A tryptophan, set in a helix near the start of the chain, is the bulkiest residue in the site we are looking at. Our target is a phage ABA sandwich domain-containing protein, or possibly one domain of it.

Here is the target: MSNLDRDEWVATAVMDIMGWSWSYRFHPRELIADAWRVLEKLRGKWFVRIADFGRHGWGVELVSETAAIPYVSVTRETVREAICLAALIAVLTGEAED

And here is the starting antibody Fv: VH: QVQLVQSGAEVVKPGASVKVSCKASGYNFTRHFMHWVRQAPGQGLEWIGSILPVIGNANYAQKFQGRATLTVDTSISTAYMELSRLRSDDTAVYYCTRPKGKSIYYLAVWGKGTTVTVSS VL: DIVMTQTPLSLSVTPGQPASISCKSSQSLYPFFNPNGISWYLQKPGQSPQSLIYKVSNRVSGVPDRFSGSGSGTDFTLKISRVEAEDVGVYYCGQNNALTATFGSGTKVEIK

The predicted pose of the binder on its target:
Amino acid sequence: MSNLDRDEWVATAVMDIMGWSWSYRFHPRELIADAWRVLEKLRGKWFVRIADFGRHGWGVELVSETAAIPYVSVTRETVREAICLAALIAVLTGEAED
Amino acid sequence: QVQLVQSGAEVVKPGASVKVSCKASGYNFTRHFMHWVRQAPGQGLEWIGSILPVIGNANYAQKFQGRATLTVDTSISTAYMELSRLRSDDTAVYYCTRPKGKSIYYLAVWGKGTTVTVSS
Amino acid sequence: DIVMTQTPLSLSVTPGQPASISCKSSQSLYPFFNPNGISWYLQKPGQSPQSLIYKVSNRVSGVPDRFSGSGSGTDFTLKISRVEAEDVGVYYCGQNNALTATFGSGTKVEIK
Repeated sequence: MSNLDRDEWVATAVMDIMGWSWSYRFHPRELIADAWRVLEKLRGKWFVRIADFGRHGWGVELVSETAAIPYVSVTRETVREAICLAALIAVLTGEAED
Repeated sequence: QVQLVQSGAEVVKPGASVKVSCKASGYNFTRHFMHWVRQAPGQGLEWIGSILPVIGNANYAQKFQGRATLTVDTSISTAYMELSRLRSDDTAVYYCTRPKGKSIYYLAVWGKGTTVTVSS
Repeated sequence: DIVMTQTPLSLSVTPGQPASISCKSSQSLYPFFNPNGISWYLQKPGQSPQSLIYKVSNRVSGVPDRFSGSGSGTDFTLKISRVEAEDVGVYYCGQNNALTATFGSGTKVEIK
């Protein structure tokens, strides 16, 4: 998996968007409107908390409606990156067994 | 059955680096966080960091930021922990450990540990 | 960073008597949804740690019911109602989310 495919991971794993079309229309690490679409996809399964830590970056926490602690908590330099990473972790580990 | 098999004991000099491996089996390696924890002789457990293999995202305790490096090789289901600029107080048993599946309320599976001795 | 403080650091117990271990976090484990996500581990001599209690009070499968956990906010307790010889070792409280984990300093439990 190359770094150039990171938006593709969000498009396919989180948003269920078909491969080639994401490259023209969906850039959630670059565009806040697209990052917001990622948040909207997560609603209904996770509660989302976003915090601005100033020079320390942006925090995003995802908490399951049935769980009592944060399922995912990440901090990144931009809110767009924090949203994308948190979403990827939630979806990719949310299907894990045992 | 889920297993974590760690590499053998290491004796290294101060100032050198060490790379410990942890080979996973019996589960989907790419979709579970792998954590690293160490324990100095007679001391408590100390969290080093974690990595999610599918995306290669690593997170570190502040104490280890800049010295520890976590990597994976997904083709052989193996996680690695490298610690640089070793000091005598880095002598410890190093564990890989994995949280329970979807609910990550505790670290459920532990390797047997790799003893690293930093000898001056 | 969250700091977990355990007391006592060591405990010498007559067989069959109760033992109690305290764990205090430097801040509430909530900021969003507040069930205190503390876990308890036992490391027997010469072994890797093993899980005893998760989510404050839930016993891991196979853990005897003489082990119980309680607490809320920043204060948590592990109780052993009747200490047995096989309970000897070092007990750790811990908390973690997907990305990070933090452990208490440990409590060594011995038989008198």

Numbering runs sequentially along each chain. Every structure and verdict here is computed, and no affinity is measured. The starting antibody has no reliable predicted pose, and we compare each mutant with the parent sequence, the best design so far.

We begin with heavy-chain Gly56 to Arg and Ser103 to Glu, which the prediction places above the parent sequence. A pose emerges, with Glu103 in CDR-H3 grazing target Pro70 and Arg56 in CDR-H2 finding no steady partner. Such sparse contacts do not explain the gain. We keep both mutations.

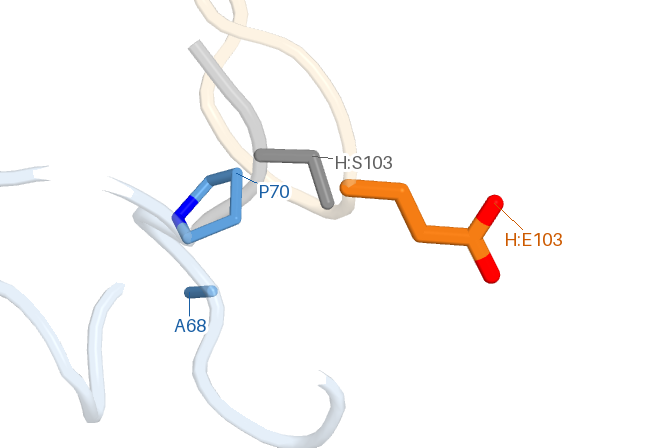
Heavy-chain Ser103 to Glu near target Ala68 and Pro70, with the old side chain gray, the new one orange and the target blue. The close-ups each come from a single predicted structure, whose polar contacts are dashed; the description keeps to bonds found in a majority of the models.

With light-chain Ala98 to Leu, predicted recognition is about equal to the parent's. In CDR-L3, alanine only brushes target Tyr71, while leucine packs against Tyr71, Ile89 and Thr93. The pose shifts, though, and the added packing brings no net benefit. Alanine stays.

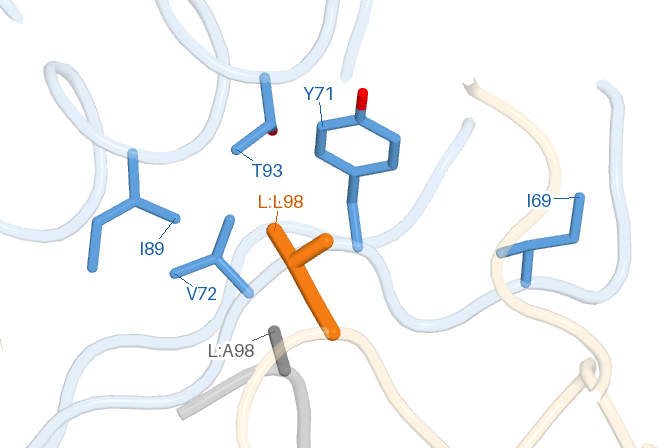
Light-chain Ala98 to Leu near target Tyr71, Ile89 and Thr93.

Heavy-chain Ile55 to Val with light-chain Asn34 to Arg likely disfavors complex formation, and strongly. No reliable pose remains. Ile55 normally rests on our tryptophan, target Trp9, and on Leu92, while Asn34 skims target Tyr71. A shorter side chain may cover that greasy patch poorly, but the arginine could equally be responsible.

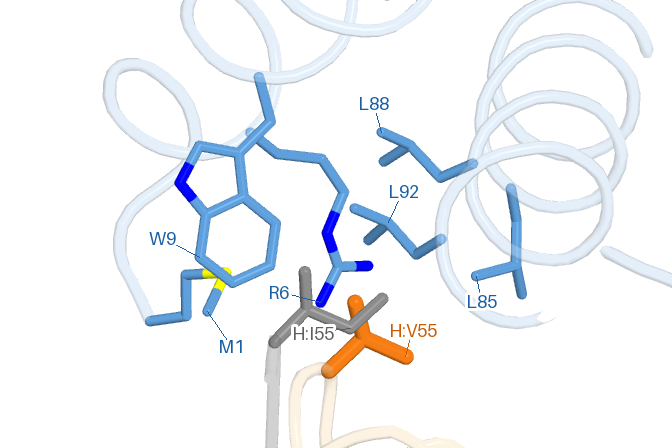
Heavy-chain Ile55 to Val near target Trp9, Leu88 and Leu92.

We evaluate heavy-chain Ile55 to Leu with light-chain Pro35 to Ile, which neither helps nor hurts predicted binding. Leucine keeps target Leu92 and trades Trp9 for Leu88. Light-chain position 35 leaves target Tyr71, while Phe33 picks up target Val63. These exchanges may simply balance, and the parent stands.

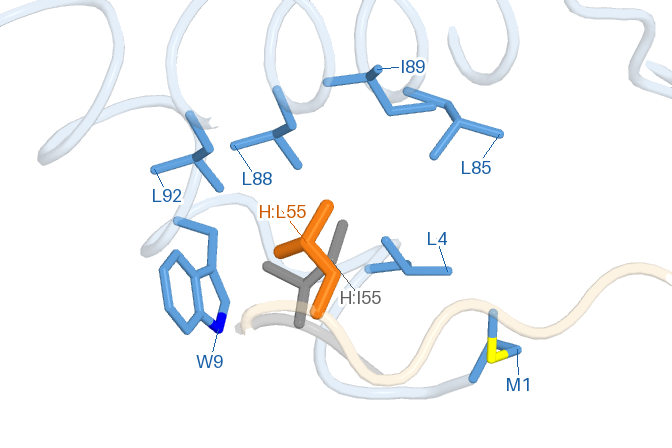
Heavy-chain Ile55 to Leu near target Trp9, Leu88 and Leu92.

Now we alter heavy-chain Leu52 to Gly and Asn57 to Ile. The modelled grip loosens drastically, leaving no dependable pose. Glycine removes the side chain that packs on target Thr93, and isoleucine puts hydrocarbon where asparagine approaches target Arg76 and Leu85. Either could be costly.

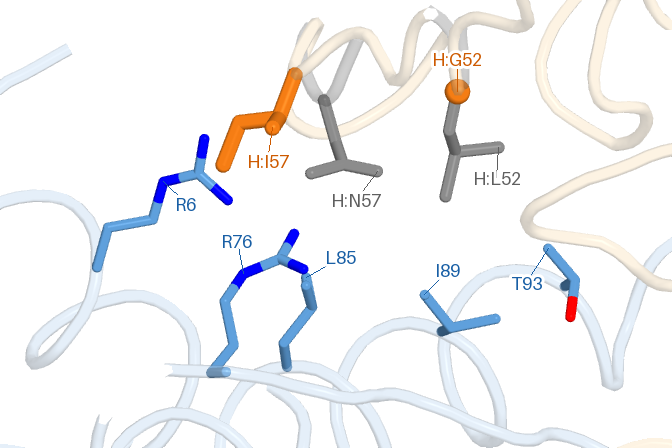
Heavy-chain Leu52 to Gly and Asn57 to Ile, laid onto the parent's pose, near target Arg76, Leu85 and Thr93.

Next come heavy-chain Lys100 to Asn and light-chain Phe33 to Gln: no real predicted change. Lysine and asparagine both just reach target Asp98. Glutamine gives up the ring's packing on target Arg49 and grazes Glu61, and heavy-chain Arg31 loses its salt bridge to target Glu95. These contacts seem dispensable here, but we keep the parent.

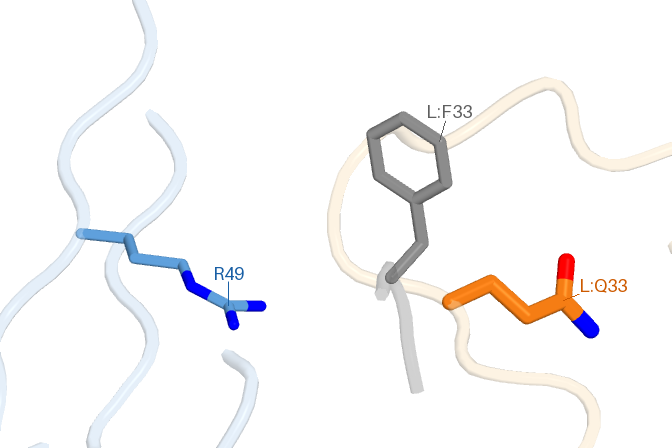
Light-chain Phe33 to Gln near target Arg49.

The calculation puts heavy-chain Asn57 to Asp with Ile104 to Ser above the parent sequence. Where asparagine hardly engages, aspartate forms salt bridges with target Arg6 and Arg76 and packs on Leu85. Nearby, heavy-chain Asn59 gains a hydrogen bond to target Arg76, and Ile55 adds packing on target Leu88. Position 104 stays peripheral, so charge pairing is the likelier explanation, though it is not isolated. Both mutations carry forward.

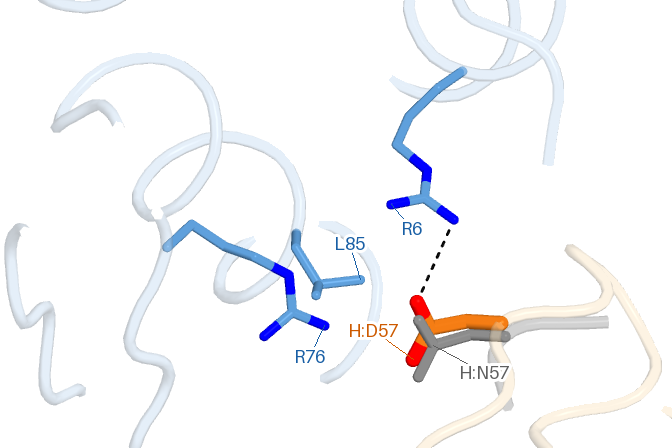
Heavy-chain Asn57 to Asp near target Arg6, Arg76 and Leu85.

With light-chain Phe32 to Val and Asn34 to Tyr, predicted recognition is poorer. In CDR-L1, position 32 loses its backbone hydrogen bond to target Arg49, and tyrosine only brushes target Tyr71, where asparagine packs. Despite some gains elsewhere, three other loops lose packing, suggesting a less snug fit overall.

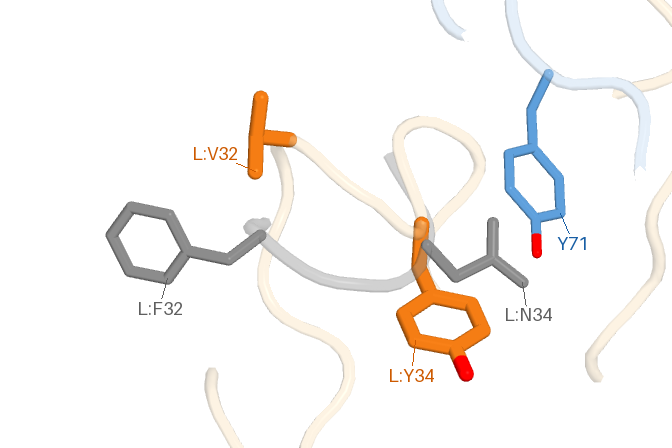
Light-chain Phe32 to Val and Asn34 to Tyr near target Tyr71, with the parent laid onto the new pose.

Heavy-chain Asp57 to Gly with Lys102 to Arg likely disfavors the complex. Glycine forfeits both salt bridges to the target arginines, and Arg102 lies against target Ile69 instead of pairing with Glu97 as lysine does. The pose shifts, and CDR-H2 loses packing on target Trp9 and Leu88. This fits a role for Asp57, although two mutations share the result.

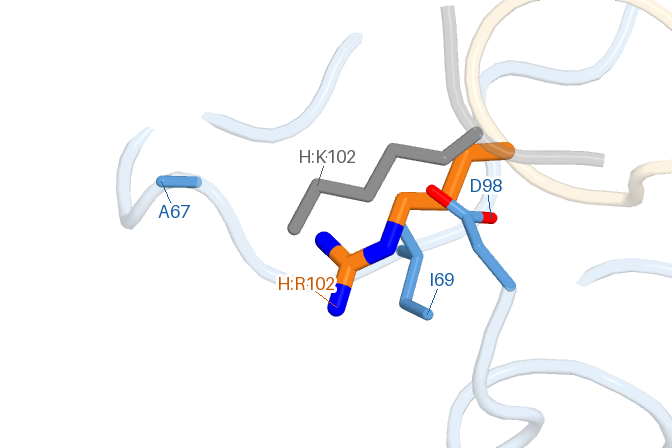
Heavy-chain Lys102 to Arg near target Ala67, Ile69 and Asp98, with the parent laid onto the new pose.

We test heavy-chain His32 to Tyr with Phe33 to Ala, which badly hurts predicted binding. The model no longer settles on a pose. In the parent, these CDR-H1 residues pack on target Ala96 and Ile89, respectively. Removing the phenyl ring may leave a hydrophobic gap, or tyrosine may fit poorly.

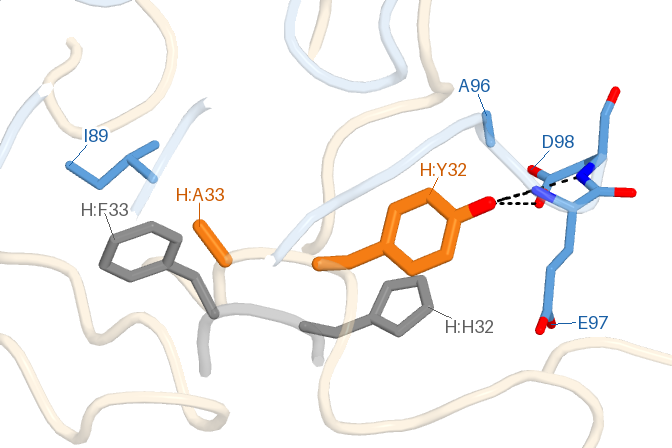
Heavy-chain His32 to Tyr and Phe33 to Ala near target Ile89 and Ala96.

Change heavy-chain Val54 to Ile and Arg56 to Phe, and the computed grip stays much as it is. Isoleucine covers target Trp9 and Leu92 just as valine does, and either residue at 56 merely skims target Met1. With the same contacts and no gain, the parent remains.

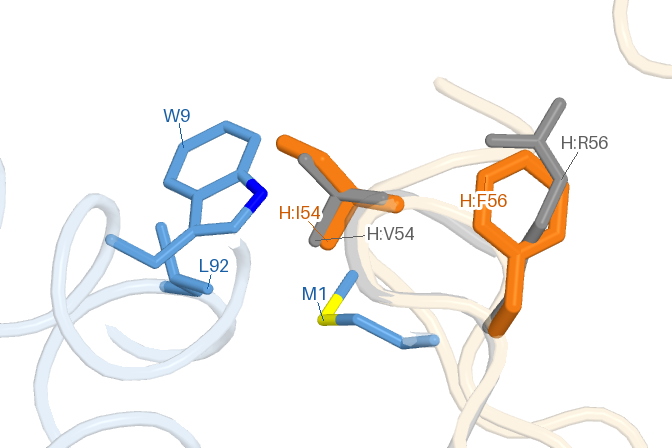
Heavy-chain Val54 to Ile and Arg56 to Phe near target Met1, Trp9 and Leu92.

For heavy-chain Lys100 to Arg with Gly101 to Leu, the prediction is essentially unchanged. Arginine adds a salt bridge to target Asp98. Leucine packs on target Ala68, Ile69 and Ala96, far more than glycine does, and its backbone hydrogen-bonds to Asp98. Why these additions earn nothing is unclear, and we leave them behind.

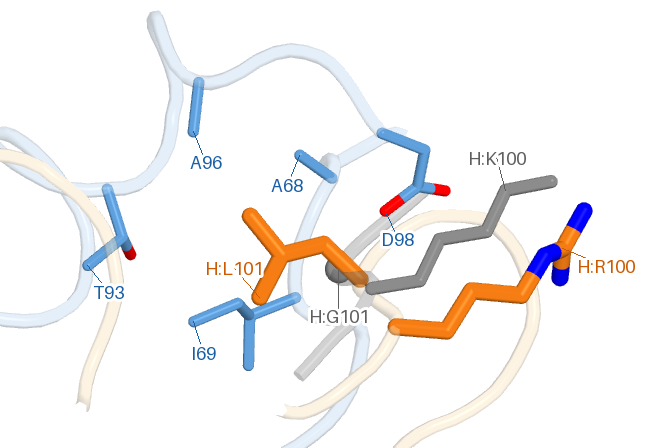
Heavy-chain Lys100 to Arg and Gly101 to Leu near target Ala68, Ile69, Ala96 and Asp98.

Heavy-chain Arg98 to Tyr with light-chain Ala98 to Trp falls below the parent sequence in the prediction. Tyrosine loses arginine's salt bridge to target Asp98. Tryptophan spreads across target Pro70 through Val72, Ile89 and Thr93, but the pose shifts and contacts with target Ala96, Ile69 and Tyr71 elsewhere disappear. As with leucine, extra bulk at this light-chain position may just reseat the antibody.

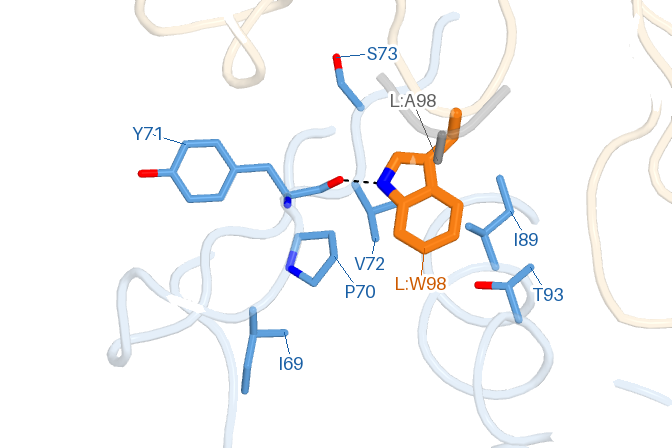
Light-chain Ala98 to Trp near target Tyr71, Val72, Ile89 and Thr93.

With light-chain Leu29 to His and Val56 to Ile, predicted recognition improves. Neither original residue steadily contacts the target, and of the replacements only histidine even grazes it, at Phe53. However, light-chain Tyr30 now packs on target Phe53 and His56, and Phe32 on target Arg49, while Pro35 leaves target Val63. The benefit may be indirect, through the seating of CDR-L1. We adopt both.

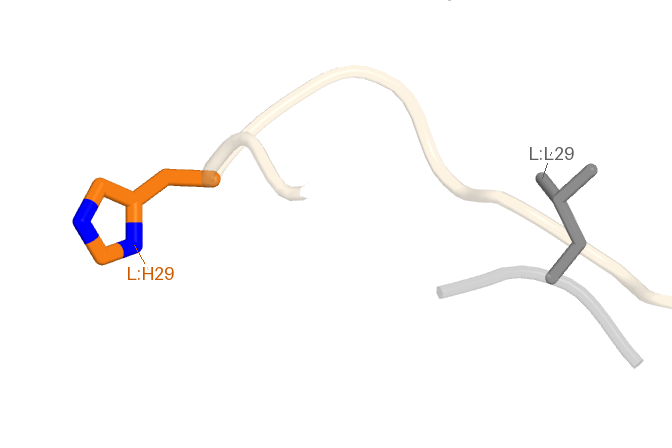
Light-chain Leu29 to His, with the parent laid onto the new pose and no target residue close enough to draw.

Heavy-chain His32 to Lys likely favors complex formation. Lysine keeps the packing on target Ala96 and exchanges a hydrogen bond to the Glu97 backbone for a salt bridge with Asp98. Heavy-chain Lys102 and Glu103 also gain packing on target Ala68 and Ala67, respectively. This single mutation earns the credit, plausibly because a flexible positive side chain suits the acidic tail. It joins the parent.

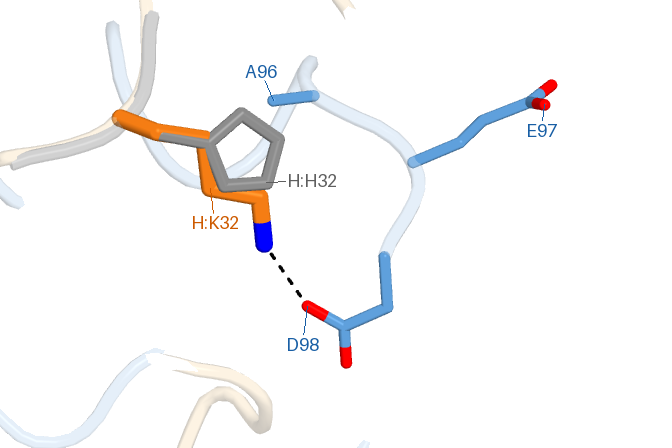
Heavy-chain His32 to Lys near target Ala96, Glu97 and Asp98.

We evaluate heavy-chain Glu103 to Tyr with light-chain His29 to Leu, which severely hurts predicted binding. Tyrosine keeps target Ala67 and adds Ile69, while the restored leucine loses touch with target Phe53. The pose shifts and, despite new contacts elsewhere, heavy-chain Lys100 and Lys102 lose packing. Disturbed CDR-H3 seating is a plausible cause, but we cannot assign it to either mutation.

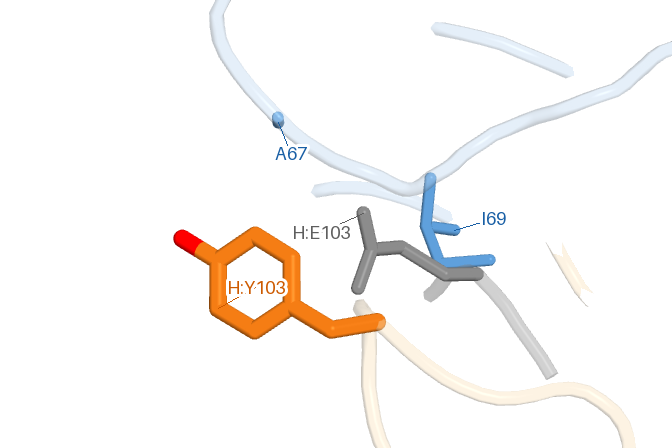
Heavy-chain Glu103 to Tyr near target Ala67 and Ile69, with the parent laid onto the new pose.

Our best design therefore carries heavy-chain Lys32, Arg56, Asp57, Glu103 and Ser104, with light-chain His29 and Ile56. It has a confident modelled interface and is predicted to bind far better than the start.

Its sequence is: VH: QVQLVQSGAEVVKPGASVKVSCKASGYNFTRKFMHWVRQAPGQGLEWIGSILPVIRDANYAQKFQGRATLTVDTSISTAYMELSRLRSDDTAVYYCTRPKGKESYYLAVWGKGTTVTVSS VL: DIVMTQTPLSLSVTPGQPASISCKSSQSHYPFFNPNGISWYLQKPGQSPQSLIYKISNRVSGVPDRFSGSGSGTDFTLKISRVEAEDVGVYYCGQNNALTATFGSGTKVEIK

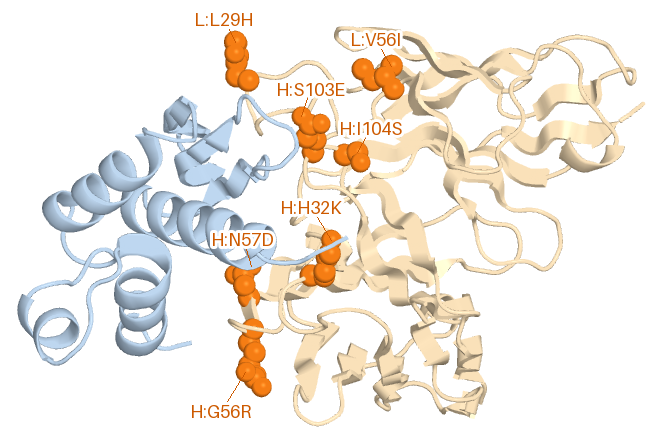
The final complex, with the target pale blue, the antibody pale orange and side chains that differ from the start as orange spheres.

So what does this target want? The predictions favor a hydrophobic center: heavy-chain Val54 and Ile55, or similar aliphatic residues, over target Trp9, Leu88 and Leu92, with heavy-chain Phe33 on target Ile89 and Leu52 on target Thr93. Around it they favor complementary charges, with heavy-chain Asp57 facing target Arg6 and Arg76, and heavy-chain Arg31 and Lys32 facing target Glu95 and Asp98. Heavy-chain Lys102 lies along the target loop around Pro70. Light-chain Tyr30 and Phe32 supply aromatic packing around target Phe53, and Asn34 rests on target Tyr71.

The predictions discourage trimming the hydrophobic center, removing the acid at heavy-chain 57, or putting large aromatics at heavy-chain 103 or light-chain 98, though each warning comes from paired mutations. Extra contacts alone earn little, especially when they come with a shifted pose.